# Side-chain choices in a minibinder for the ribonuclease P protein

The target is the protein component of bacterial ribonuclease P, the enzyme that trims the 5′ leader from precursor tRNAs. Its site combines a helical surface rich in lysine and arginine, a hydrophobic patch beside a β-strand, and loops with exposed backbone groups.

Target sequence: MPLVVPKEEKNSPFPTKSVLSRRYSLKSTLLWGKLLSTGARIRKGPYTIIFIPHQEFNIGFIVPKRFFAKAHTRNRVKRLLREASASLMSHYRELPKAAIIVKYGNKQKSPPSLNSAIDLLKPLFLEVKNSNSAIVQPQEEQGKR

The binder is a 77-residue miniprotein with three helices.

Starting binder sequence: DEEDEEDERLARELKEKLERWKKELLNLPKATPEARKKIIKFFKTINIMTDNSMLDELPDLDKEFREMFEEIKKRLQ

Here is the predicted structure of the unmutated complex.
């Protein structure tokens, strides 16, 4: 059973569409600030995922103007990243308890294909999931104090 | 396409408003050096959010930004 809901269906009790419906959008200024300043960063090719533990799933996107000057191109890339992320999240029984930014940009200044986005984002999202699974909230014995 | 051009216009209008709000907060009586650093950091974050949000997200962001602006303004007067 997919974990997504229709973009325009607010009354559905079951997810039937993309996990990236607007209710999962990262809207909190506090979370954006915390992500940008202290978020864990993982990278593969032109993709960076920035994330922190959070009580629910929130996701946002960055497509820098220096790589894509035209607004319609940036919006198309953001929609594609949402679609790729939704495809990957649909395979999870439970959405990660994390606030997440997916960032795309490279020196080639070329938009990705959907399949390439899915292929390269897949191990990054898996690492986010595994980080949440490994965090049982131990007594903080294994790190700096 | 026309939808993307509308997105750009709305984002530009929001950014212009945010710049005016930033200047207003920095000129308030209680804008101490510590408060000014927080104001600058806050507006850096919301400019990134504005640059990277879709059109349908902008009204929710505008509401949150206005609420935070009013709260900060209240504390700095």
């Amino acid at each position: 059973m997919p974990l997504v809901v229709p973009k325009e269906e607010k009354n559905s009790p079951f997810p039937t569409k993309s996990v990236l419906s607007r209710r999962y959008s990262l809207k909190s200024t506090l979370l954006w600030g915390k992500l940008l300043s202290t978020g864990a960063r993982i990278r593969k090719g032109p993709y960076t995922i920035i994330f922190i533990p959070h009580q629910e799933f929130n996701i946002g996107f960055i497509v820098p103007k220096r790589f894509f000057a035209k607004a319609h191109t940036r919006n198309r890339v953001k929609r594609l990243l949402r679609e790729a992320s939704a495809s990957l999240m649909s395979h999870y029984r439970e959405l990660p308890k994390a606030a997440i930014i997916v960032k795309y940009g490279n020196k080639q200044k070329s938009p990705p294909s959907l399949n390439s986005a899915i292929d390269l984002l897949k191990p990054l999202f898996l690492e986010v999931k595994n980080s949440n699974s490994a965090i049982v909230q131990p007594q903080e014995e294994q790190g700096k104090r | 396409d026309e939808e993307d051009e509308e997105d750009e216009r709305l984002a530009r209008e929001l950014k212009e408003k945010l710049e005016r709000w930033k200047k207003e907060l920095l000129n308030l009586p209680k804008a101490t050096p510590e408060a000014r650093k927080k104001i600058i950091k806050f507006f850096k974050t919301i400019n990134i959010m504005t640059d990277n949000s879709m059109l349908d997200e902008l009204p929710d962001l505008d509401k949150e930004f206005r609420e935070m602006f009013e709260e900060i303004k209240k504390r700095l007067q």

Binder helix 1 lies against target His72, Asn75 and Arg79. Helix 2 runs across target Thr29 and Trp32 toward the strand residues Phe61 and Ile62, and helix 3 meets the target from Arg22 to Thr29.

Each candidate is made from, and compared with, the parent sequence, meaning the best design so far. All structures and all gains or losses in binding are computed predictions, with no measurement to confirm them.

## 1. p.Asn52Tyr

The substitution p.Asn52Tyr, at the end of helix 2, is predicted to diminish binding sharply. In the parent sequence, Asn52 rests against target Phe61 and Ile62 and hydrogen-bonds to the backbone of Val63. With tyrosine, the binder has no reliable placement on the target. A small amide can approach a backbone closely, and the much larger ring probably does not fit the same way.

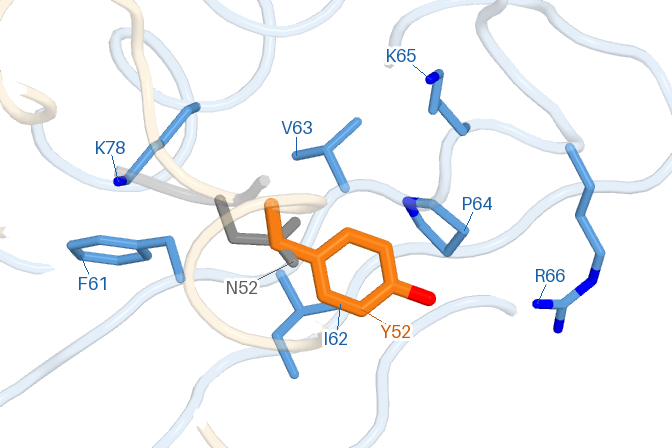
Close-up of p.Asn52Tyr, with the old side chain gray, the new one orange, and target residues including Phe61, Ile62 and Val63 blue. These views use one predicted model apiece and draw its polar contacts as dashes; the discussion ignores those that don't recur across predictions.

## 2. p.Asp51Trp and p.Met68Gln

Combining p.Asp51Trp in helix 2 with p.Met68Gln in helix 3 puts this candidate far behind in the prediction. Binder Asp51 forms a salt bridge with target Lys65 and a backbone hydrogen bond to Lys78, while binder Met68 lies against target Thr29. The variant cannot be positioned with confidence. Losing the charge pair, adding bulk or making a nonpolar contact polar could each be responsible.

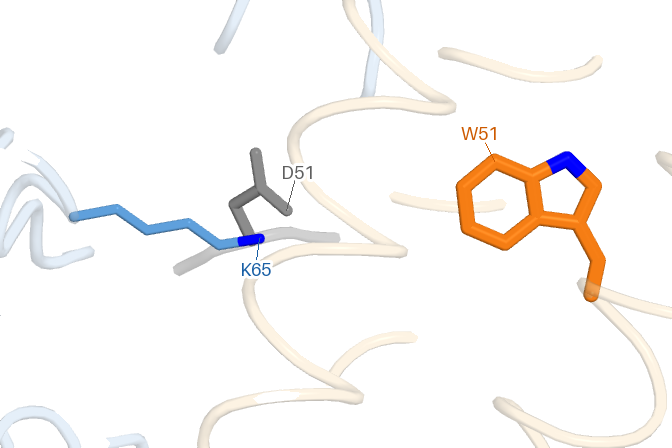
The p.Asp51Trp substitution beside target Lys65, with the variant laid onto the parent's pose.

## 3. p.Asp4Pro and p.Glu64Gln

With p.Asp4Pro in helix 1 and p.Glu64Gln in helix 3, the modelled interface improves greatly. Binder Glu64 touches target Ser28 and hydrogen-bonds to the side chain and backbone of Thr29. Gln64 keeps those bonds and also reaches the backbone of target Lys27, plausibly because an amide can donate hydrogen bonds as well as accept them.

Pro4 makes no steady contact, giving up the packing of Asp4 against target His72 and Asn75 and its salt bridge with Arg79. Binder Ile48, Met54 and Asp60 also lose interactions with target Leu36, Lys78 and Lys27, respectively. Neither substitution can be credited alone, and both pass into the new parent sequence.

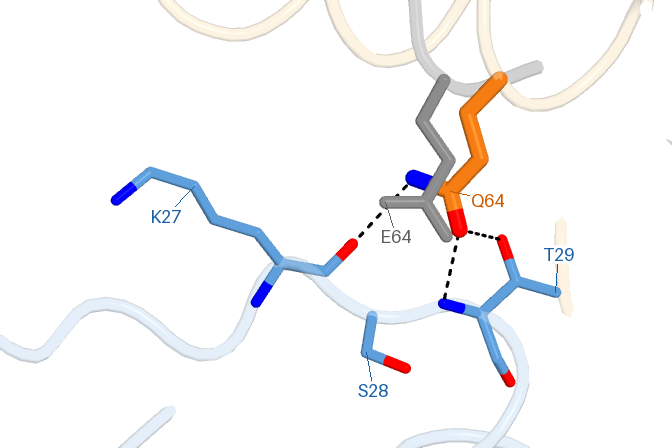
The p.Glu64Gln substitution with target Lys27, Ser28 and Thr29.

## 4. p.Lys41Asn and p.Ile48Trp

A candidate carrying p.Lys41Asn and p.Ile48Trp, both in helix 2, is much less likely to bind, by the model. Binder Lys41 only grazes target Ser37, whereas binder Ile48 nestles against target Trp32 and Ile62. No dependable bound arrangement emerges for the variant. Tryptophan may be too large for this hydrophobic patch, although the change at position 41 could contribute.

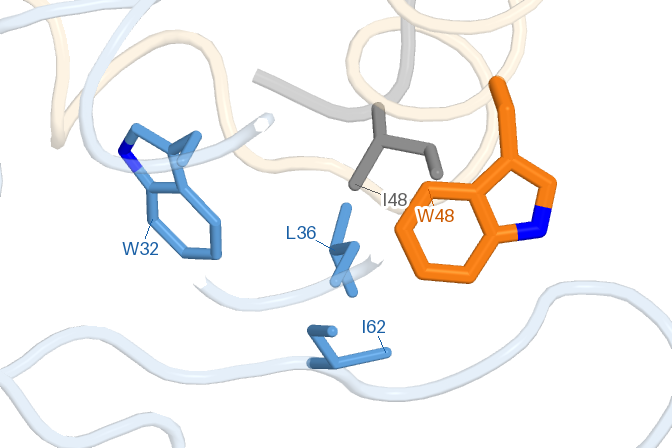
The p.Ile48Trp substitution among target Trp32, Leu36 and Ile62.

## 5. p.Ser53Ala

In the loop after helix 2, p.Ser53Ala is predicted to boost binding. Ser53 has no lasting contact with the target, and Ala53 only brushes target Lys78. The larger changes are nearby: binder Ile48 regains target Leu36, and binder Met54 gains packing against target Lys78 and Arg79, though binder Glu57 loses its hydrogen bond to target Ser25. Removing the hydroxyl may let the loop settle so that its neighbours pack better. Ala53 joins the parent sequence.

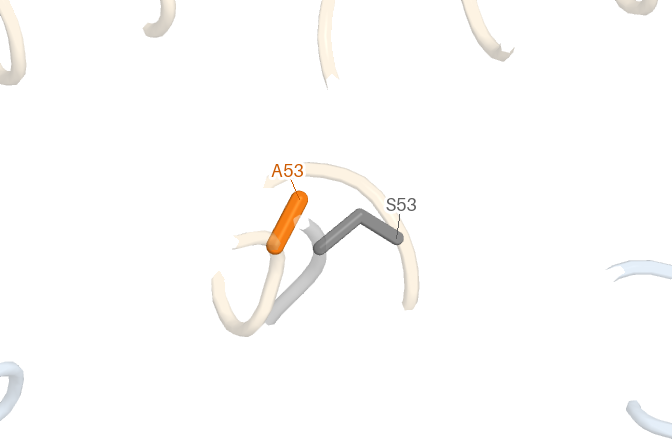
The p.Ser53Ala substitution, with no target residue near enough to be drawn.

## 6. p.Pro4Asp and p.Asp7Gln

The helix 1 pair p.Pro4Asp and p.Asp7Gln comes out ahead in the prediction. In the current parent sequence, Pro4 leans on target His72. Restoring aspartate keeps that contact and recovers the salt bridge with target Arg79. Binder Gln7 preserves the hydrogen bond that Asp7 makes to target Asn75, and its longer side chain also packs against that residue. Charge pairing and extra reach may both help, and both substitutions are carried forward.

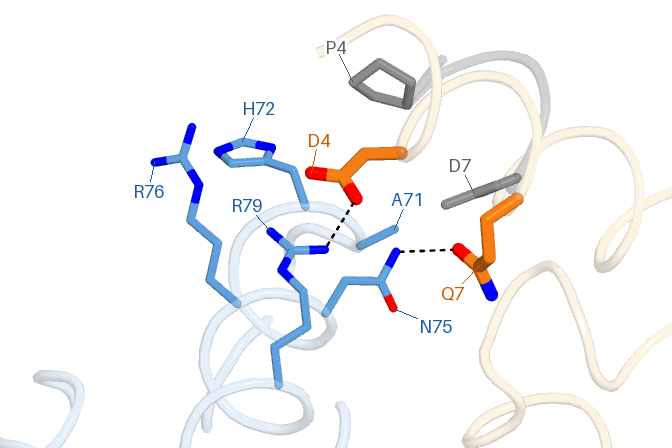
The p.Pro4Asp and p.Asp7Gln substitutions near target His72, Asn75 and Arg79.

## 7. p.Asp1Ser

At the binder's N-terminus, p.Asp1Ser leaves predicted binding about the same. Asp1 makes no stable contact, and Ser1 merely skims target His72. A loose chain end probably contributes little with either side chain, and the parent sequence keeps Asp1.

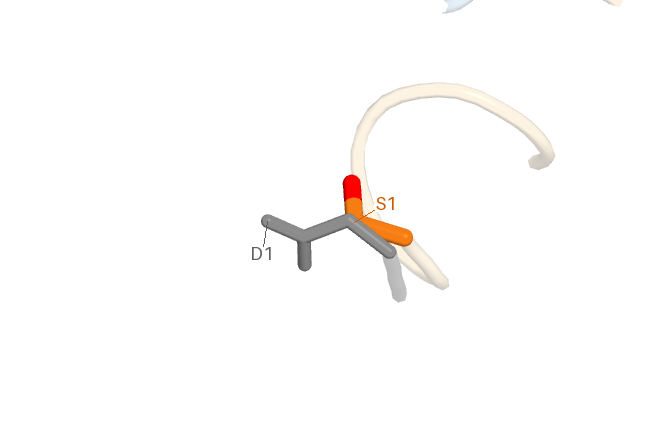
The p.Asp1Ser substitution, with no target residue close enough to appear.

## 8. p.Ala53Trp and p.Glu57Trp

When p.Ala53Trp in the loop accompanies p.Glu57Trp in helix 3, the modelled interface deteriorates severely. In the parent sequence, Ala53 lightly touches target Lys78, and binder Glu57 forms a salt bridge with target Arg82. The variant has no trustworthy bound structure. The large rings may crowd this region, and tryptophan cannot replace the negative charge, but these effects are not separated here.

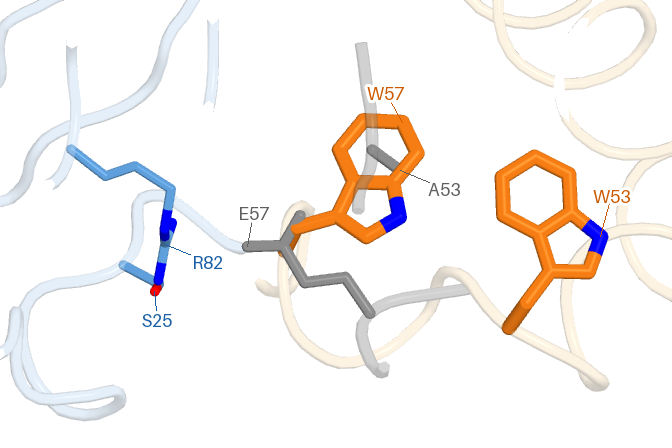
The p.Ala53Trp and p.Glu57Trp substitutions with target Ser25 and Arg82, the variant superimposed on the parent's pose.

## 9. p.Asp4Trp and p.Asn52Asp

Together, p.Asp4Trp in helix 1 and p.Asn52Asp in helix 2 are predicted to diminish binding. Binder Trp4 lies against target Asn75, Lys78 and Arg79 but cannot form the salt bridge of Asp4. Binder Asp52 shifts toward target Trp32 and Gly60, bonding to the backbone of Phe61 in place of Val63.

Nearby, binder Ile48 trades target Leu36 for Trp32, and binder Asp51 loses its packing and salt bridge with target Lys65. Aspartate resembles asparagine in size but lacks its side-chain hydrogen-bond donor, which may underlie the rearrangement.

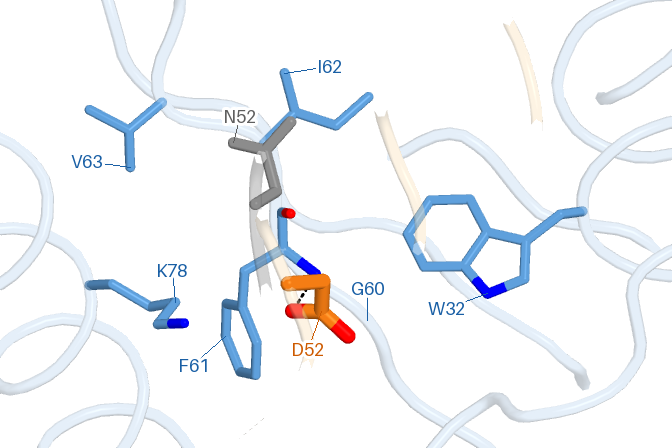
The p.Asn52Asp substitution with target Trp32, Gly60 through Val63, and Lys78.

## 10. p.Thr45Ile and p.Asn52Glu

With p.Thr45Ile and p.Asn52Glu in helix 2, the candidate falls behind in the prediction. Ile45 keeps the contact of Thr45 with target Trp32 and adds Gly33. Binder Glu52 still bonds to the backbone of target Val63 and gains a salt bridge and a backbone hydrogen bond with Lys78. However, it no longer rests on target Phe61, and binder Ile48 loses target Ile62. The new charge pair apparently does not make up for the altered packing.

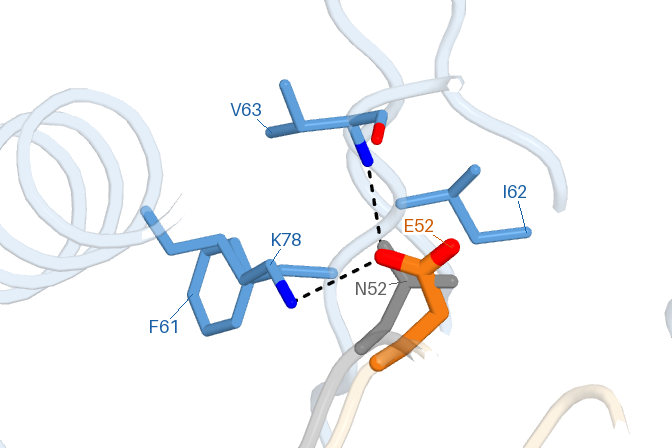
The p.Asn52Glu substitution beside target Phe61, Ile62, Val63 and Lys78.

## 11. p.Met54Asp and p.Gln64Asn

The combination of p.Met54Asp in the loop and p.Gln64Asn in helix 3 is roughly level with the parent sequence by the score. Where Met54 packs against target Lys78 and Arg79, Asp54 forms salt bridges with target Arg22, Lys78 and Arg82. The shorter Asn64 loses the hydrogen bonds of Gln64 to target Lys27 and Thr29, and binder Asp51 loses its backbone bond to target Lys78. Gains and losses may cancel, or both may be small. Neither substitution is kept.

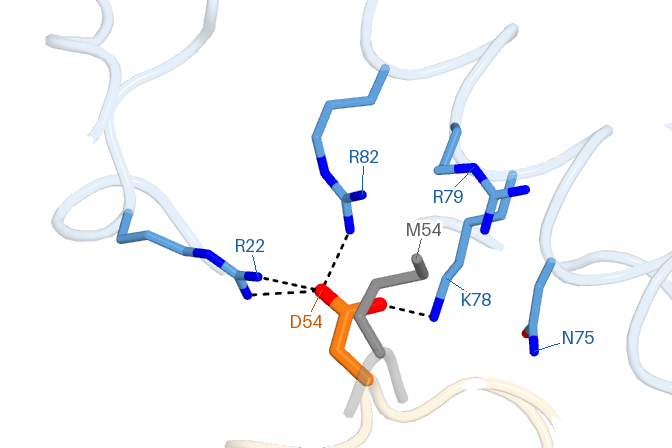
The p.Met54Asp substitution amid target Arg22, Lys78, Arg79 and Arg82.

## 12. p.Asn52Tyr and p.Met68Leu

Pairing p.Asn52Tyr in helix 2 with p.Met68Leu in helix 3 gives a candidate that is far inferior by the score. Binder Tyr52 lies along target Ile62, Val63 and Pro64 and makes a backbone bond to Lys78, but lacks asparagine's contact with Phe61 and hydrogen bond to Val63. Binder Ile48 and Asp51 lose packing against target Ile62 and Lys65, respectively, and Leu68 scarcely reaches target Thr29, where Met68 rests. Given candidate 1, the tyrosine could be enough to explain the result.

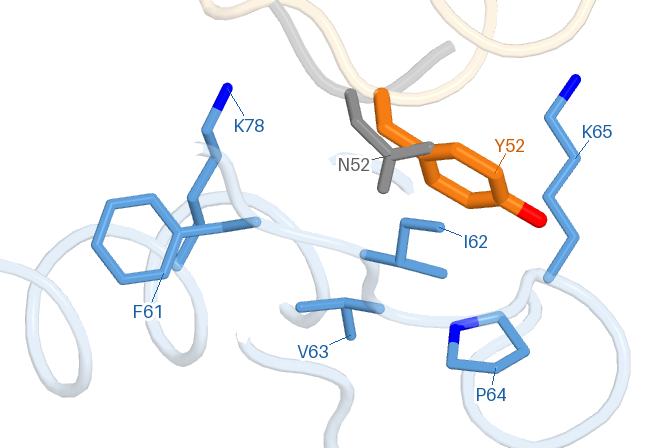
The p.Asn52Tyr substitution with target Phe61 through Lys65, and Lys78.

## 13. p.Ile48Leu and p.Asp60Lys

The substitutions p.Ile48Leu in helix 2 and p.Asp60Lys in helix 3 make the design less likely to bind, by the model. Leu48 touches target Leu36 and Ile62 just as isoleucine does. Binder Asp60 pairs with target Arg22 in the parent sequence, whereas Lys60 finds no steady partner. Binder Gln64 also loses its bond to the backbone of target Thr29. A positive charge plausibly suits this basic surface poorly, though leucine's different shape may matter too.

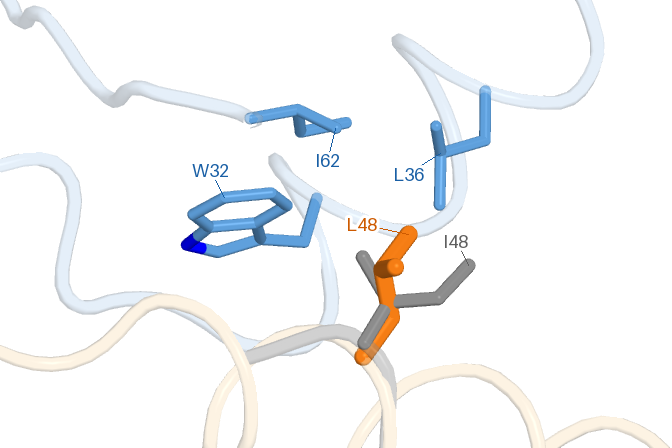
The p.Ile48Leu substitution next to target Trp32, Leu36 and Ile62.

## 14. p.Asp4Gln and p.Asn52Gln

With p.Asp4Gln in helix 1 and p.Asn52Gln in helix 2, the modelled interface deteriorates greatly. Binder Gln4 stays against target His72 but exchanges the Arg79 salt bridge for a hydrogen bond to Asn75. Binder Gln52 retains the bond to target Val63 and loses contact with Phe61, while the backbone bond to target Lys78 passes from binder Asp51 to Gln52. Binder Thr45 and Met54 gain contacts with target Gly33 and Asn75, respectively. The longer amide at position 52 may fit less well, but the contacts do not fully explain so large a drop.

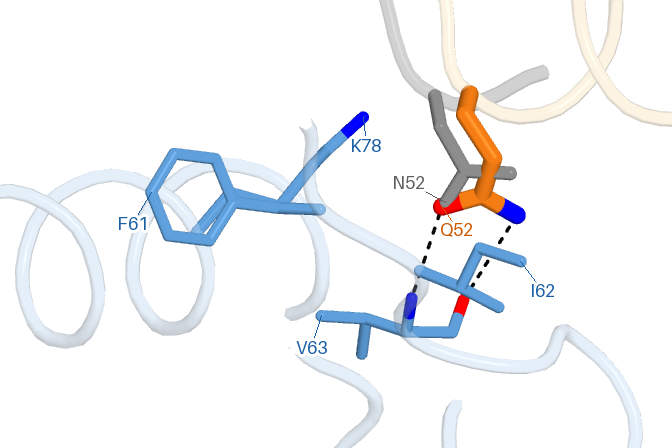
The p.Asn52Gln substitution near target Phe61, Ile62, Val63 and Lys78.

## 15. p.Asn52Phe and p.Ala53Trp

Where helix 2 meets the loop, p.Asn52Phe and p.Ala53Trp are predicted to diminish binding drastically. Phenylalanine's side chain cannot reproduce the hydrogen bond from Asn52 to target Val63, and tryptophan replaces a small methyl group near target Lys78. The model finds no convincing way to seat this binder, consistent with limited room at the turn.

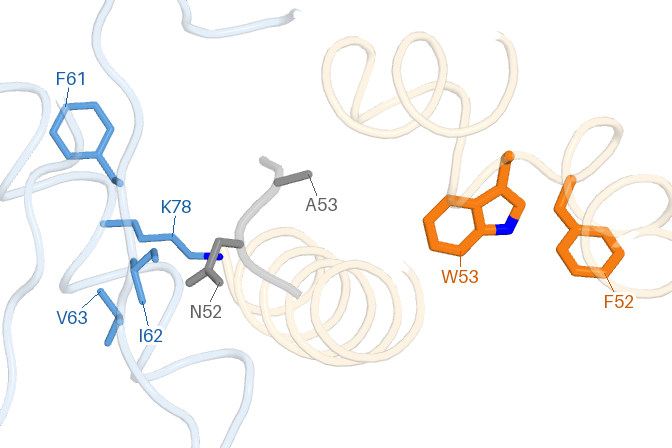
The p.Asn52Phe and p.Ala53Trp substitutions, overlaid on the parent's pose, with target Phe61, Ile62, Val63 and Lys78.

## 16. p.Asp4Gly and p.Ile48Trp

The candidate with p.Asp4Gly in helix 1 and p.Ile48Trp in helix 2 comes out far behind in the prediction. Trp48 retains isoleucine's contacts with target Leu36 and Ile62, while Gly4 loses the salt bridge and hardly reaches target Arg79. Binder Gln7 loses its hydrogen bond to target Asn75, binder Glu8 leaves target Ala71, and binder Lys15 is no longer near the like-charged target Lys65. Helix 1 seems to shift away, perhaps through glycine's flexibility, tryptophan's bulk or both.

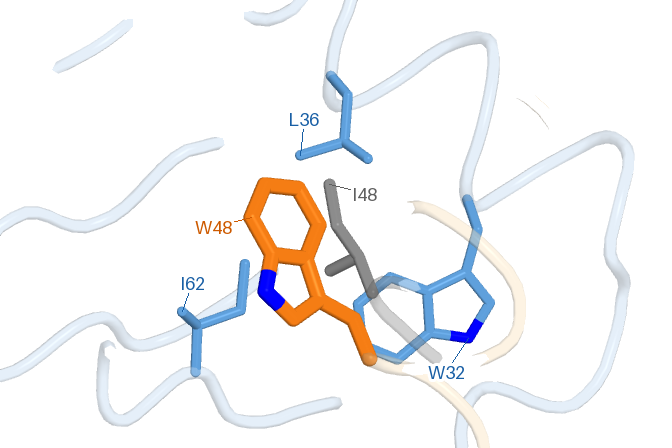
The p.Ile48Trp substitution with target Trp32, Leu36 and Ile62.

## 17. p.Thr45Ile and p.Gln64Met

Introducing p.Thr45Ile in helix 2 and p.Gln64Met in helix 3 makes little difference to predicted binding. Ile45 extends the contact with target Trp32 to Thr29 and Gly33. Met64 lacks glutamine's hydrogen bonds and only grazes target Lys27. Binder Ile48 moves from target Leu36 to Trp32, binder Met49 gains target Lys27, and binder Asn52 adds a backbone bond to target Arg82. Extra packing may offset the lost polar contacts, and the parent sequence stays unchanged.

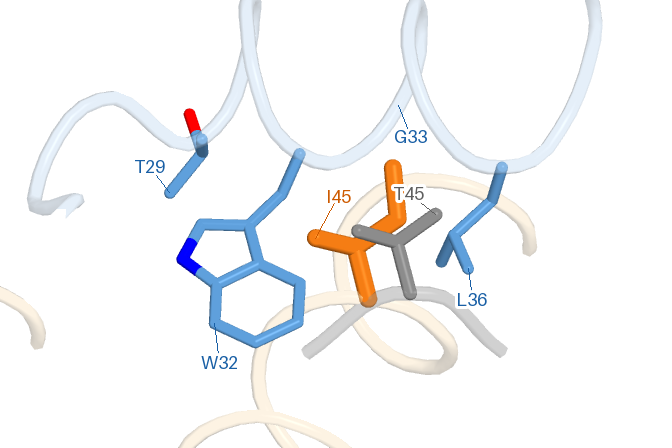
The p.Thr45Ile substitution beside target Thr29, Trp32, Gly33 and Leu36.

## 18. p.Asp4Glu and p.Asp60Asn

A candidate bearing p.Asp4Glu in helix 1 and p.Asp60Asn in helix 3 is inferior by the score. Binder Glu4 still touches target His72 but, despite keeping the charge, no longer pairs with Arg79. Neutral Asn60 loses the salt bridge to target Arg22 and has no persistent contact. Either loss could matter, and the contacts suggest that a salt bridge needs suitable geometry as well as charge.

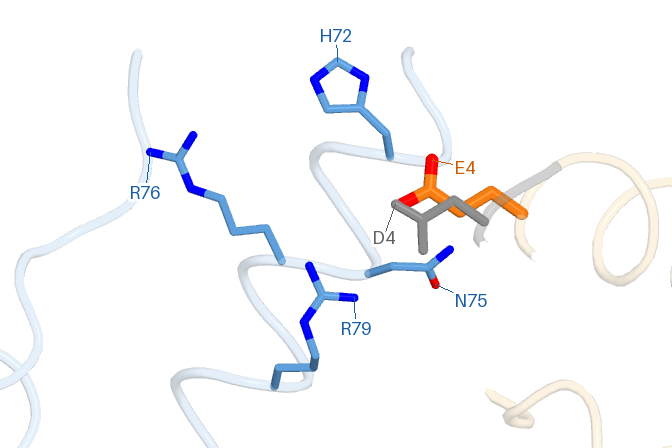
The p.Asp4Glu substitution with target His72, Asn75, Arg76 and Arg79.

## The resulting design and what the predictions favor

Candidate 6 is the best overall, with a confidently modelled interface, and it comes out far ahead of the start in the prediction. It carries p.Asp7Gln, p.Ser53Ala and p.Glu64Gln, with position 4 returned to aspartate.

Final binder sequence: DEEDEEQERLARELKEKLERWKKELLNLPKATPEARKKIIKFFKTINIMTDNAMLDELPDLDKQFREMFEEIKKRLQ

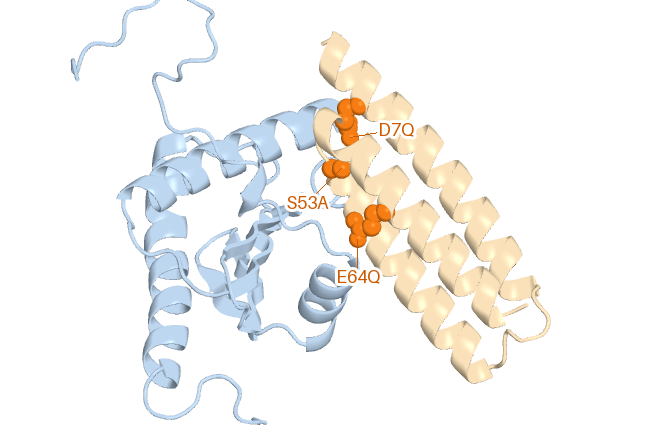
The whole final complex, with the target pale blue, the binder pale orange and the side chains that differ from the start as orange spheres.

At the centre of the interface, the predictions favor a close fit with modest side chains. Binder Asn52 offers a short amide to the backbone of target Val63 while resting on Phe61 and Ile62. Every candidate replacing it falls behind, although only tyrosine is tested alone. Alanine is preferred to serine at binder position 53. Binder Phe42, Thr45, Ile48, Met49 and Met68 supply largely nonpolar packing over target Thr29, Trp32, Leu36 and Ile62, with positions 42 and 49 untested.

Around this centre, the predictions favor acidic residues facing basic ones: binder Asp4, Asp51, Glu57 and Asp60 pair with target Arg79, Lys65, Arg82 and Arg22, respectively. Binder Gln7 hydrogen-bonds to target Asn75, and binder Gln64 to target Lys27 and Thr29. These preferences rest on paired substitutions, and Gln64 can be replaced at little predicted cost when other contacts are gained.

The predictions argue against aromatic bulk at binder positions 48 and 51 through 53, against lengthening or charging Asn52, and against removing the acids at positions 57 and 60 that face the target's arginines.